Target, a bacterial YcfA family protein: MPKKIRELKAILRKAGFICLKDRGKGSHTVWEHPNVEKNVILSGKDGRDAQRYQEKRVEEAVKEAKKNEQS

Starting nanobody, numbered sequentially along the chain: QVQLVETGGGLVQPGGSLRLSCTASGFSVSARWMNWVRQAPGKGLEWLSSILKSGGRKTYADSVKGRFTISRDNAKNTLYLQMNSLQPDDTAVYFCARTLMKGGVFILAYWGQGTQVTVSS

This is the structural model for those sequences.
Amino acid sequence: MPKKIRELKAILRKAGFICLKDRGKGSHTVWEHPNVEKNVILSGKDGRDAQRYQEKRVEEAVKEAKKNEQS
Amino acid sequence: QVQLVETGGGLVQPGGSLRLSCTASGFSVSARWMNWVRQAPGKGLEWLSSILKSGGRKTYADSVKGRFTISRDNAKNTLYLQMNSLQPDDTAVYFCARTLMKGGVFILAYWGQGTQVTVSS
């Protein structure tokens, strides 16, 4: 069962990401973390189901943030 | 290896301007959170400004807001601090540093060696 977009946002925030809302459209958000090189971009409103690539990207980004604490 | 080198400091009269540079090697300034801090004689470190990755969002300490501007040139892998309306209280060694999150807290890492700015008539 896919997660909701709001659940992916909660995961990112708990991992220390901050949200920088993209200009021009209210449908997608940009998430940055100082330990993560490429930003995470989530499109879709909070109540929508996430796509598999979004779930996978969030998992990878959280792993990168933790791994790079030792850099 | 990760390295930051500050340049562009010097002696300037009150009301004058300087642009500091911070050249990075071993990482891309566009891919990290970057900061300027300073240390005045006999004082602790004072954070001045940060620039984030996406959109280049910038934040400033109240003491420098409106006078200092942080920017970067990705092609030269260089961070800048444009300092205007300098006053004697701005006299300090200026450093650039990279933000890292460790143990749930933000720290400043990979400090440069600093560049001296002296504002004196």
């Amino acid at each position: 069962m896919p997660k909701k977009i709001r659940e992916l946002k909660a995961i990112l925030r708990k991992a220390g990401f901050i949200c920088l809302k993209d200009r021009g459209k209210g449908s997608h958000t940009v998430w940055e973390h100082p330990n993560v090189e490429k930003n995470v971009i989530l499109s879709g409103k909070d109540g929508r189901d996430a796509q598999r690539y979004q779930e996978k990207r969030v998992e990878e980004a959280v792993k990168e943030a933790k791994k790079n604490e030792q850099s | 290896q990760v390295q930051l080198v500050e340049t562009g400091g010097g002696l300037v009269q009150p009301g004058g301007s300087l642009r500091l540079s911070c050249t990075a090697s071993g990482f891309s300034v566009s891919a990290r959170w970057m900061n300027w801090v300073r240390q005045a004689p006999g004082k602790g470190l004072e954070w001045l400004s940060s620039i984030l990755k996406s959109g280049g969002r910038k934040t400033y300490a109240d003491s420098v807001k409106g006078r200092f501007t942080i920017s970067r040139d990705n092609a030269k892998n260089t961070l800048y601090l444009q300092m205007n309306s300098l006053q004697p209280d701005d006299t300090a060694v200026y450093f650039c540093a990279r933000t890292l999150m460790k143990g749930g807290v933000f720290i400043l890492a990979y400090w440069g060696q600093g560049t001296q700015v002296t504002v004196s008539s």

All structures and effects described here came from computational prediction, not measurement, and may not reflect real binding.

## Mutant 1: R32H and W33F

The short version for R32H with W33F: predicted binding was much worse. In the binder's CDR1, W33 had rested against target I18, E32, H33 and P34 and hydrogen-bonded to E32, while its neighbor R32 had grazed the target loop from P34 to E37. The mutant could not be placed reliably, and neither change could be blamed alone. The starting design was kept.

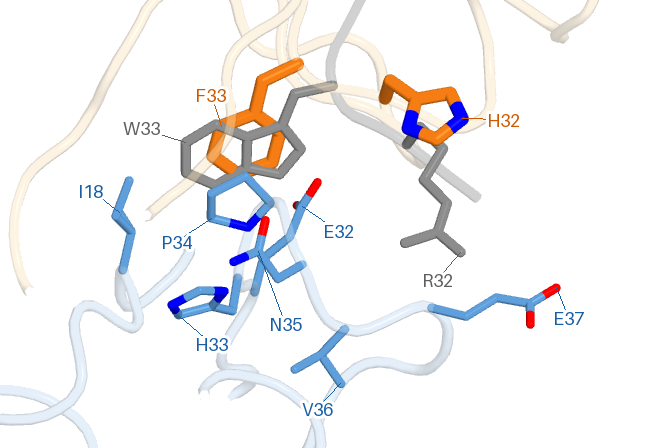
W33F and R32H near target I18 and E32 through E37, with old side chains in gray, new ones in orange and target residues in blue. Throughout, dashed lines are the polar contacts of just the one model drawn; the discussion ignores those that don't recur across predictions.

## Mutant 2: W33D and M101I

Introduced into the binder, W33D and M101I gave a predicted affinity that was severely compromised. M101 in CDR3 had lain against target G16 and H33, its backbone hydrogen-bonded to target N35. No dependable complex emerged. Replacing the large W33 ring with a carboxylate beside acidic target E32 was a plausible cause, though the branched isoleucine may also have contributed.

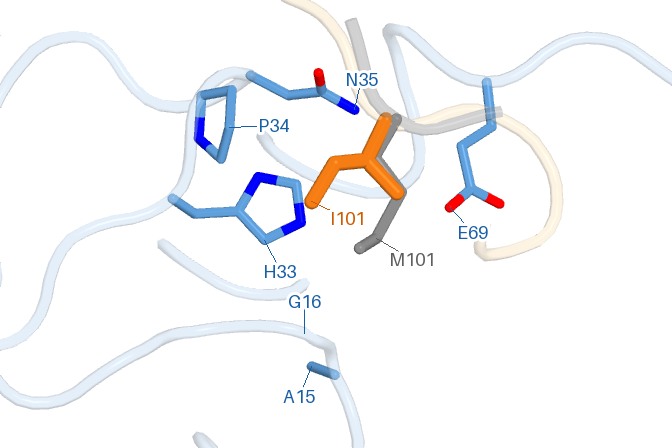
M101I near target A15, G16, H33, P34, N35 and E69.

## Mutant 3: T99S

Under T99S, computed affinity for the target went down. T99 in CDR3 had sat against target P34, and with serine the binder's placement became uncertain. Serine retained the hydroxyl but lacked the methyl group, which suggested that a small nonpolar contact with the proline ring mattered.

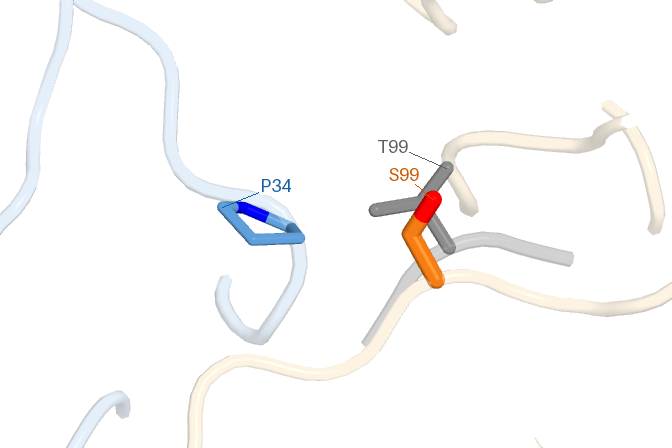
T99S beside target P34.

## Mutant 4: A31R and G103N

Introducing A31R and G103N produced no real shift in predicted binding. A31 in CDR1 had leaned on target E37, whereas arginine only brushed it despite the complementary charge. In CDR3, a faint contact with target E69 became a hydrogen bond from the backbone of binder N103. The effects may have been small or may have cancelled; neither change was kept.

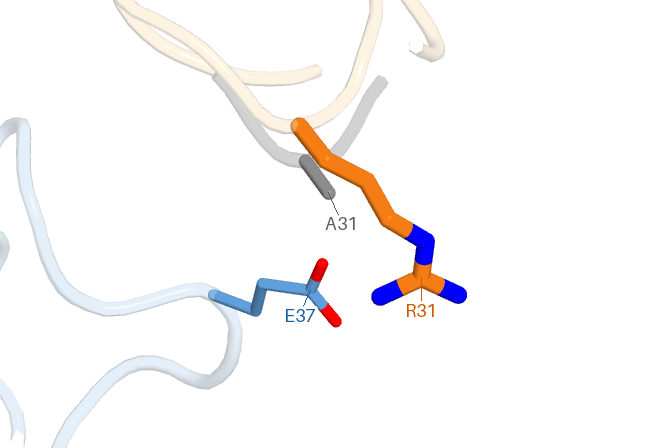
A31R beside target E37.

## Mutant 5: S54Q and K102R

With S54Q and K102R, modelled binding came out about equal to that of the best design so far. S54 in CDR2 had lacked a stable partner, and glutamine only just reached target R23. In CDR3, R102 hydrogen-bonded to the backbone of target E69, which lysine had merely skimmed. The added bond brought no evident net benefit, and the starting design stayed.

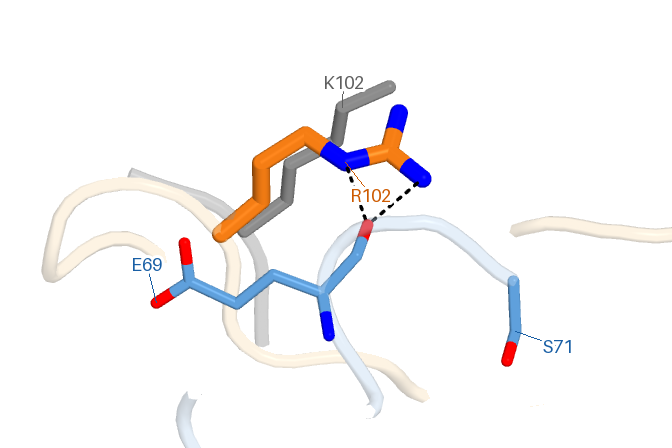
K102R near target E69 and S71.

## Mutant 6: S54M and G55E

Carrying S54M and G55E, the binder was improved in predicted binding over the best design so far. Neither CDR2 position had held a lasting contact before. M54 now settled against target L20, R23 and V30 and made a backbone hydrogen bond to target E32, while E55 lightly touched target R23. Binder Y110 also gained packing against target S71.

Methionine's flexible, nonpolar side chain seemed well suited to the leucine and valine patch, although its effect was not isolated. Both changes were carried forward.

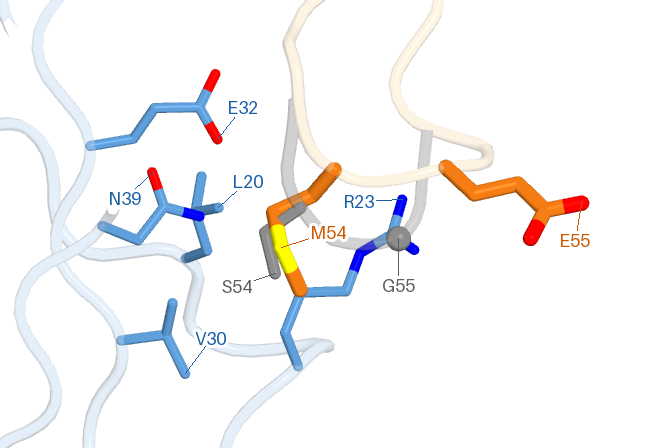
S54M and G55E near target L20, R23, V30, E32 and N39.

## Mutant 7: G56Q

In short, G56Q left predicted binding about where it was. Neither glycine nor glutamine at this CDR2 position engaged the target consistently, so the added side chain apparently had little to offer. It was not retained.

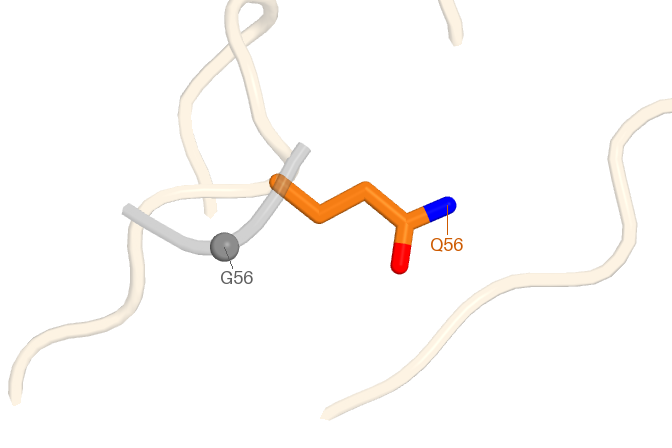
G56Q, with the old binder laid onto the new pose and no target residue close enough to draw.

## Mutant 8: R32H and W33Y

Together, R32H and W33Y gave an expected affinity that was badly compromised. In the best design so far, binder R32 hydrogen-bonded to the backbone of target N35, and W33 still covered target I18 and E32 through P34. The mutant had no trustworthy placement. Histidine's shorter reach and tyrosine's smaller ring were both possible causes.

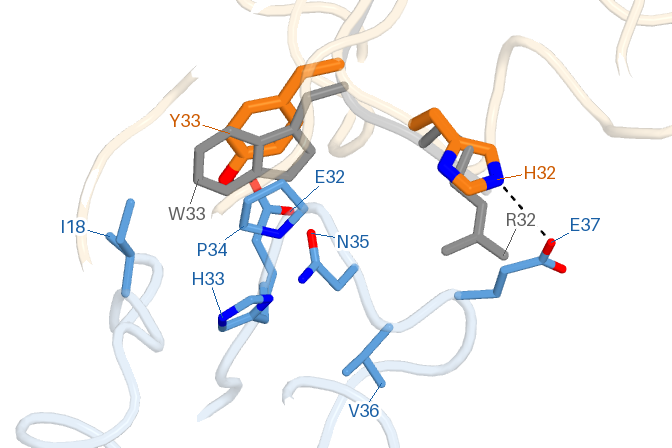
W33Y and R32H near target I18 and E32 through E37.

## Mutant 9: R32Q and Y110Q

Under R32Q and Y110Q, predicted affinity fell sharply. The changes replaced the arginine bonded to the backbone of target N35 and the CDR3 tyrosine that had rested on target S71 and bonded to its backbone. Without a reliable complex, it was unclear what either glutamine did or which cost more.

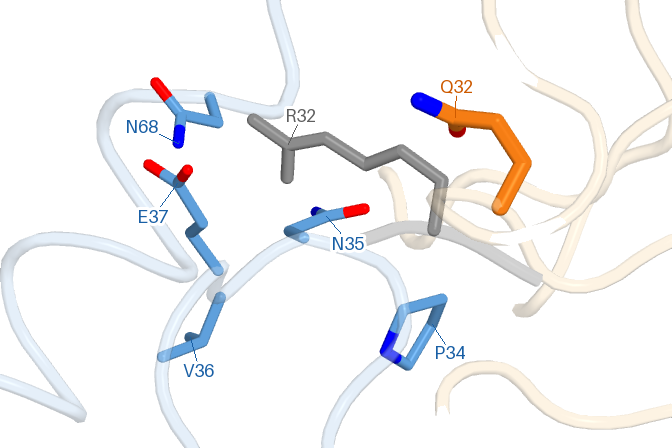
R32Q near target P34, N35, V36, E37 and N68.

## Mutant 10: A31V and F106L

Introducing A31V and F106L brought an improvement in computed binding. V31 kept alanine's contact with target E37, while L106 in CDR3 only grazed target P34, where phenylalanine had fitted closely. Binder R32 also gained a salt bridge to target E37. Valine may have helped position that neighboring arginine, but the two changes were not tested separately. Both were carried forward.

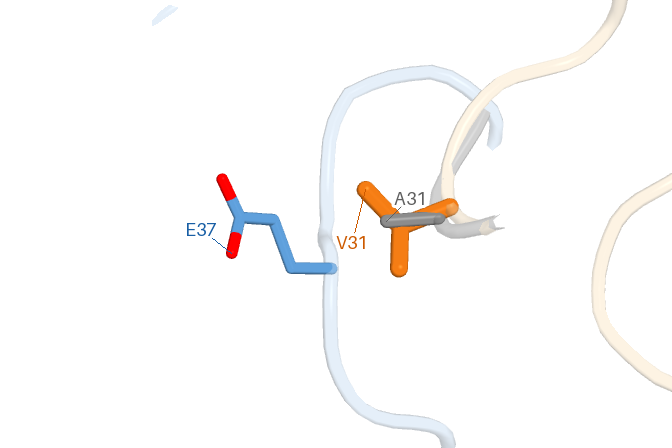
A31V beside target E37.

## Mutant 11: R32F

With R32F, predicted binding came out far weaker than for the best design so far. Arginine had hydrogen-bonded to the backbone of target P34 and N35 and paired with target E37. Phenylalanine simply lay against E37, with no charge or side-chain donor to replace those interactions, which probably explained much of the loss.

Binder M101 gained contact with target P34, but W33 lost its contact with target H33, K53 its backbone bond to target E32, and E55 a salt bridge it had formed with target R23.

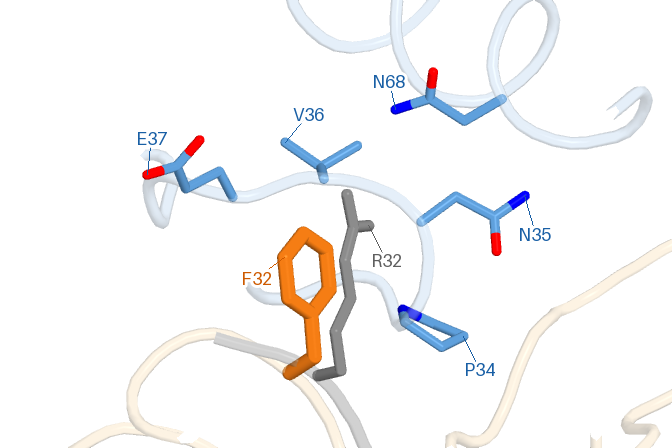
R32F near target P34, N35, V36, E37 and N68.

## Mutant 12: G56F and L100S

Carrying G56F and L100S, the binder was impaired in modelled binding. F56 reached target D22 and R23, which glycine had not engaged, but binder E55 lost its packing and salt bridge with that arginine. In CDR3, serine exchanged leucine's contact with target E69 for a hydrogen bond to target N35. The new contacts apparently did not repay those lost.

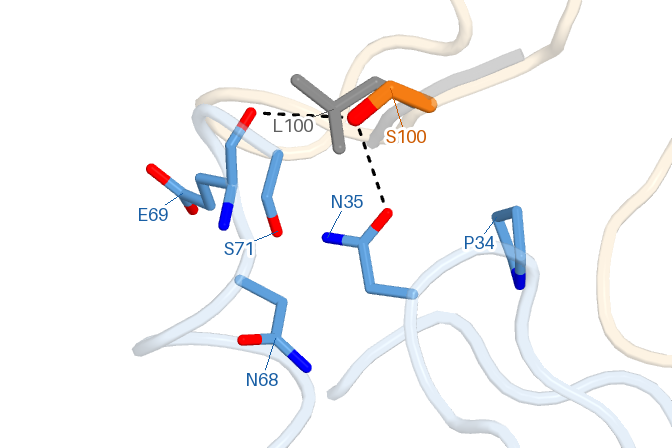
L100S near target P34, N35, N68, E69 and S71.

## Mutant 13: L100A

The short version for L100A: predicted binding was much weaker. Alanine gave up leucine's contact with target E69 and only skimmed target P34 and N35. Binder L106 gained packing against P34, but Y110 lost both its packing and its hydrogen bond with target S71. Leucine's bulk may have helped hold CDR3 against the target's C-terminal end.

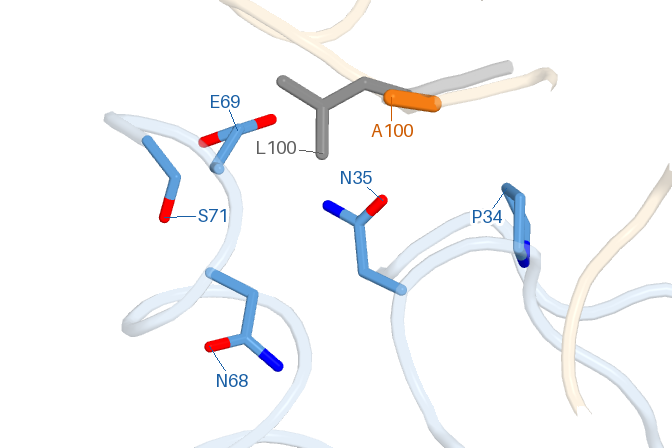
L100A near target P34, N35, N68, E69 and S71.

## Mutant 14: R32Q

Introduced alone, R32Q left predicted affinity heavily compromised, and no credible bound arrangement was found. Glutamine could donate hydrogen bonds, but it was shorter than arginine and neutral. As with phenylalanine, the result suggested that engaging both target E37 and the backbone of target P34 and N35 depended on arginine's reach and charge.

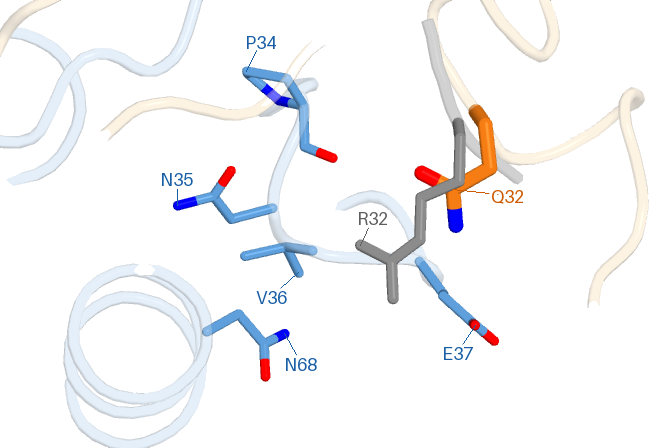
R32Q beside target P34 through E37 and N68.

## Mutant 15: W33Y

Under W33Y, expected affinity went down. Tyrosine preserved the hydrogen bond to target E32 and contact with E32 and P34, but no longer covered target I18 and H33. Binder K53 lost its backbone bond to target E32, and T99 lost contact with target P34 as M101 gained it. A single ring seemed too small to fill tryptophan's place.

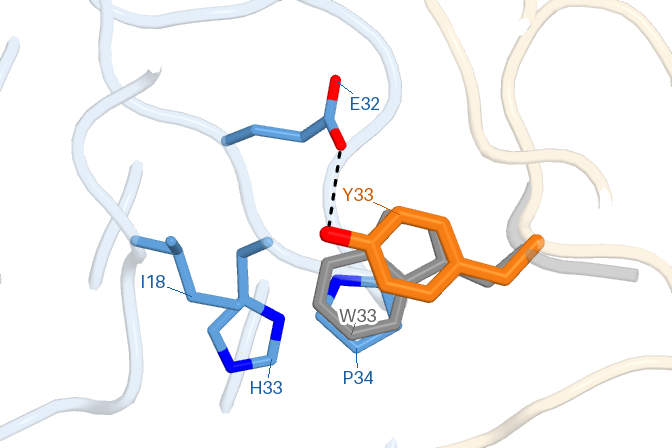
W33Y near target I18, E32, H33 and P34.

## Mutant 16: R57F

Introducing R57F yielded an improvement in predicted binding. This CDR2 arginine had formed a salt bridge with target D22; phenylalanine instead lay against target L20 and R23. Binder E55 also lost its packing and salt bridge with R23. Covering more of the patch beside binder M54 was plausibly worth more than ion pairs that competed with water. R57F was carried forward.

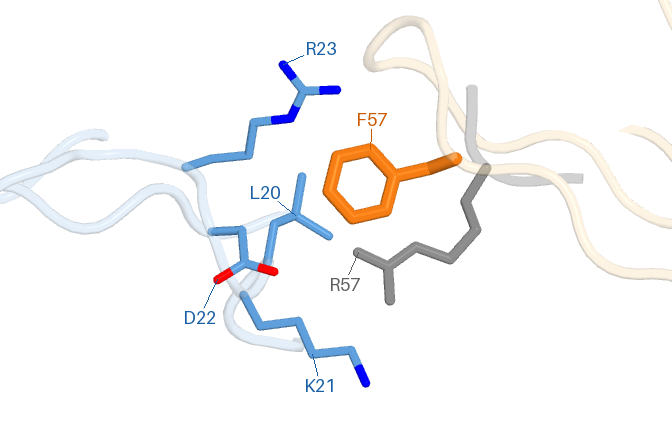
R57F near target L20, K21, D22 and R23.

## Mutant 17: W33R and L100I

With W33R and L100I, computed binding came out much weaker than for the best design so far. W33 had kept its broad contact around target E32, while L100 by now only brushed target P34, N35, N68, E69 and S71. The mutant could not be positioned with confidence. Losing tryptophan was the likelier cause, given W33Y, but a cost from isoleucine could not be excluded.

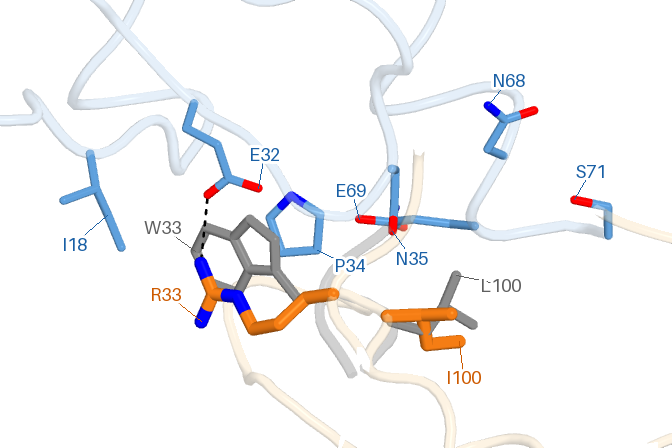
W33R and L100I near target I18, E32, P34, N35, N68, E69 and S71.

## Mutant 18: L52F and F57S

Carrying L52F and F57S, the binder was impaired in expected binding. In CDR2, L52 had lightly touched target I18, L20 and E32, and phenylalanine grazed only E32. S57 retained none of the ring's contact with target L20 and R23. This was consistent with a need for nonpolar bulk at position 57, although L52F may have shared the blame.

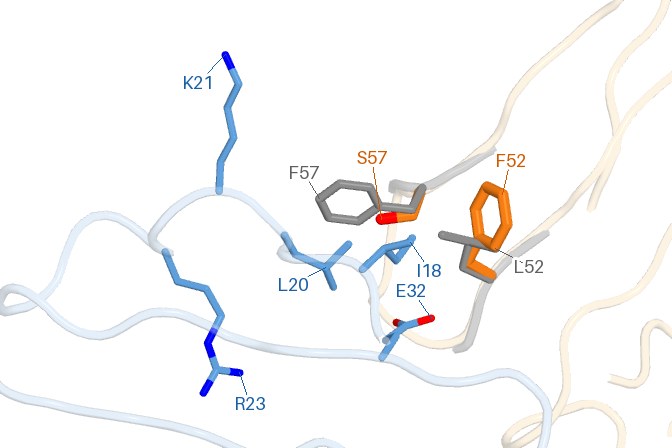
F57S and L52F near target I18, L20, K21, R23 and E32.

## Final design and target preferences

Mutant 16 ranked best overall, combining A31V, S54M, G55E, R57F and F106L. Its interface was modelled with confidence, and its predicted binding was far better than the starting design's.

Final sequence: QVQLVETGGGLVQPGGSLRLSCTASGFSVSVRWMNWVRQAPGKGLEWLSSILKMEGFKTYADSVKGRFTISRDNAKNTLYLQMNSLQPDDTAVYFCARTLMKGGVLILAYWGQGTQVTVSS

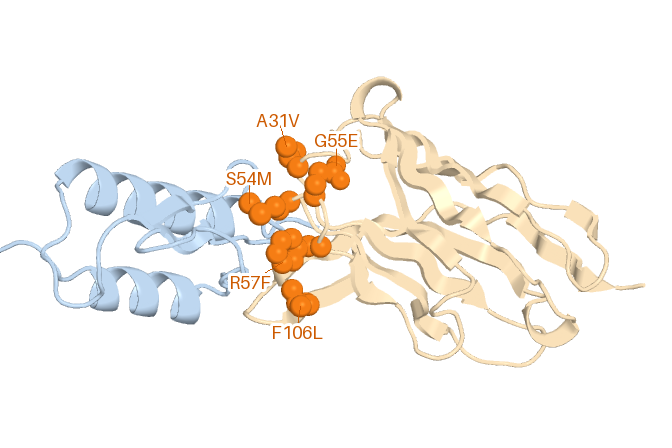
The whole final complex, with the target in pale blue, the binder in pale orange and side chains that differ from the start as orange spheres.

The predictions favored a binder anchored on the target loop from E32 to N39. They called for arginine at binder position 32, for target E37 and the nearby backbone, and tryptophan at 33, spanning target I18 to P34. Threonine suited position 99, beside target P34, and leucine suited 100. Binder V31 rested on target E37, while K53 and M101 added hydrogen bonds along the loop, though none of these was varied alone. At the patch around target L20 and R23, the favored designs carried large nonpolar side chains, M54 and F57.

The predictions argued against replacing binder R32 or W33 and against shrinking T99, L100 or, less certainly, F57. They showed no reward for enlarging binder G56 or for the mutants that added hydrogen bonds to target E69.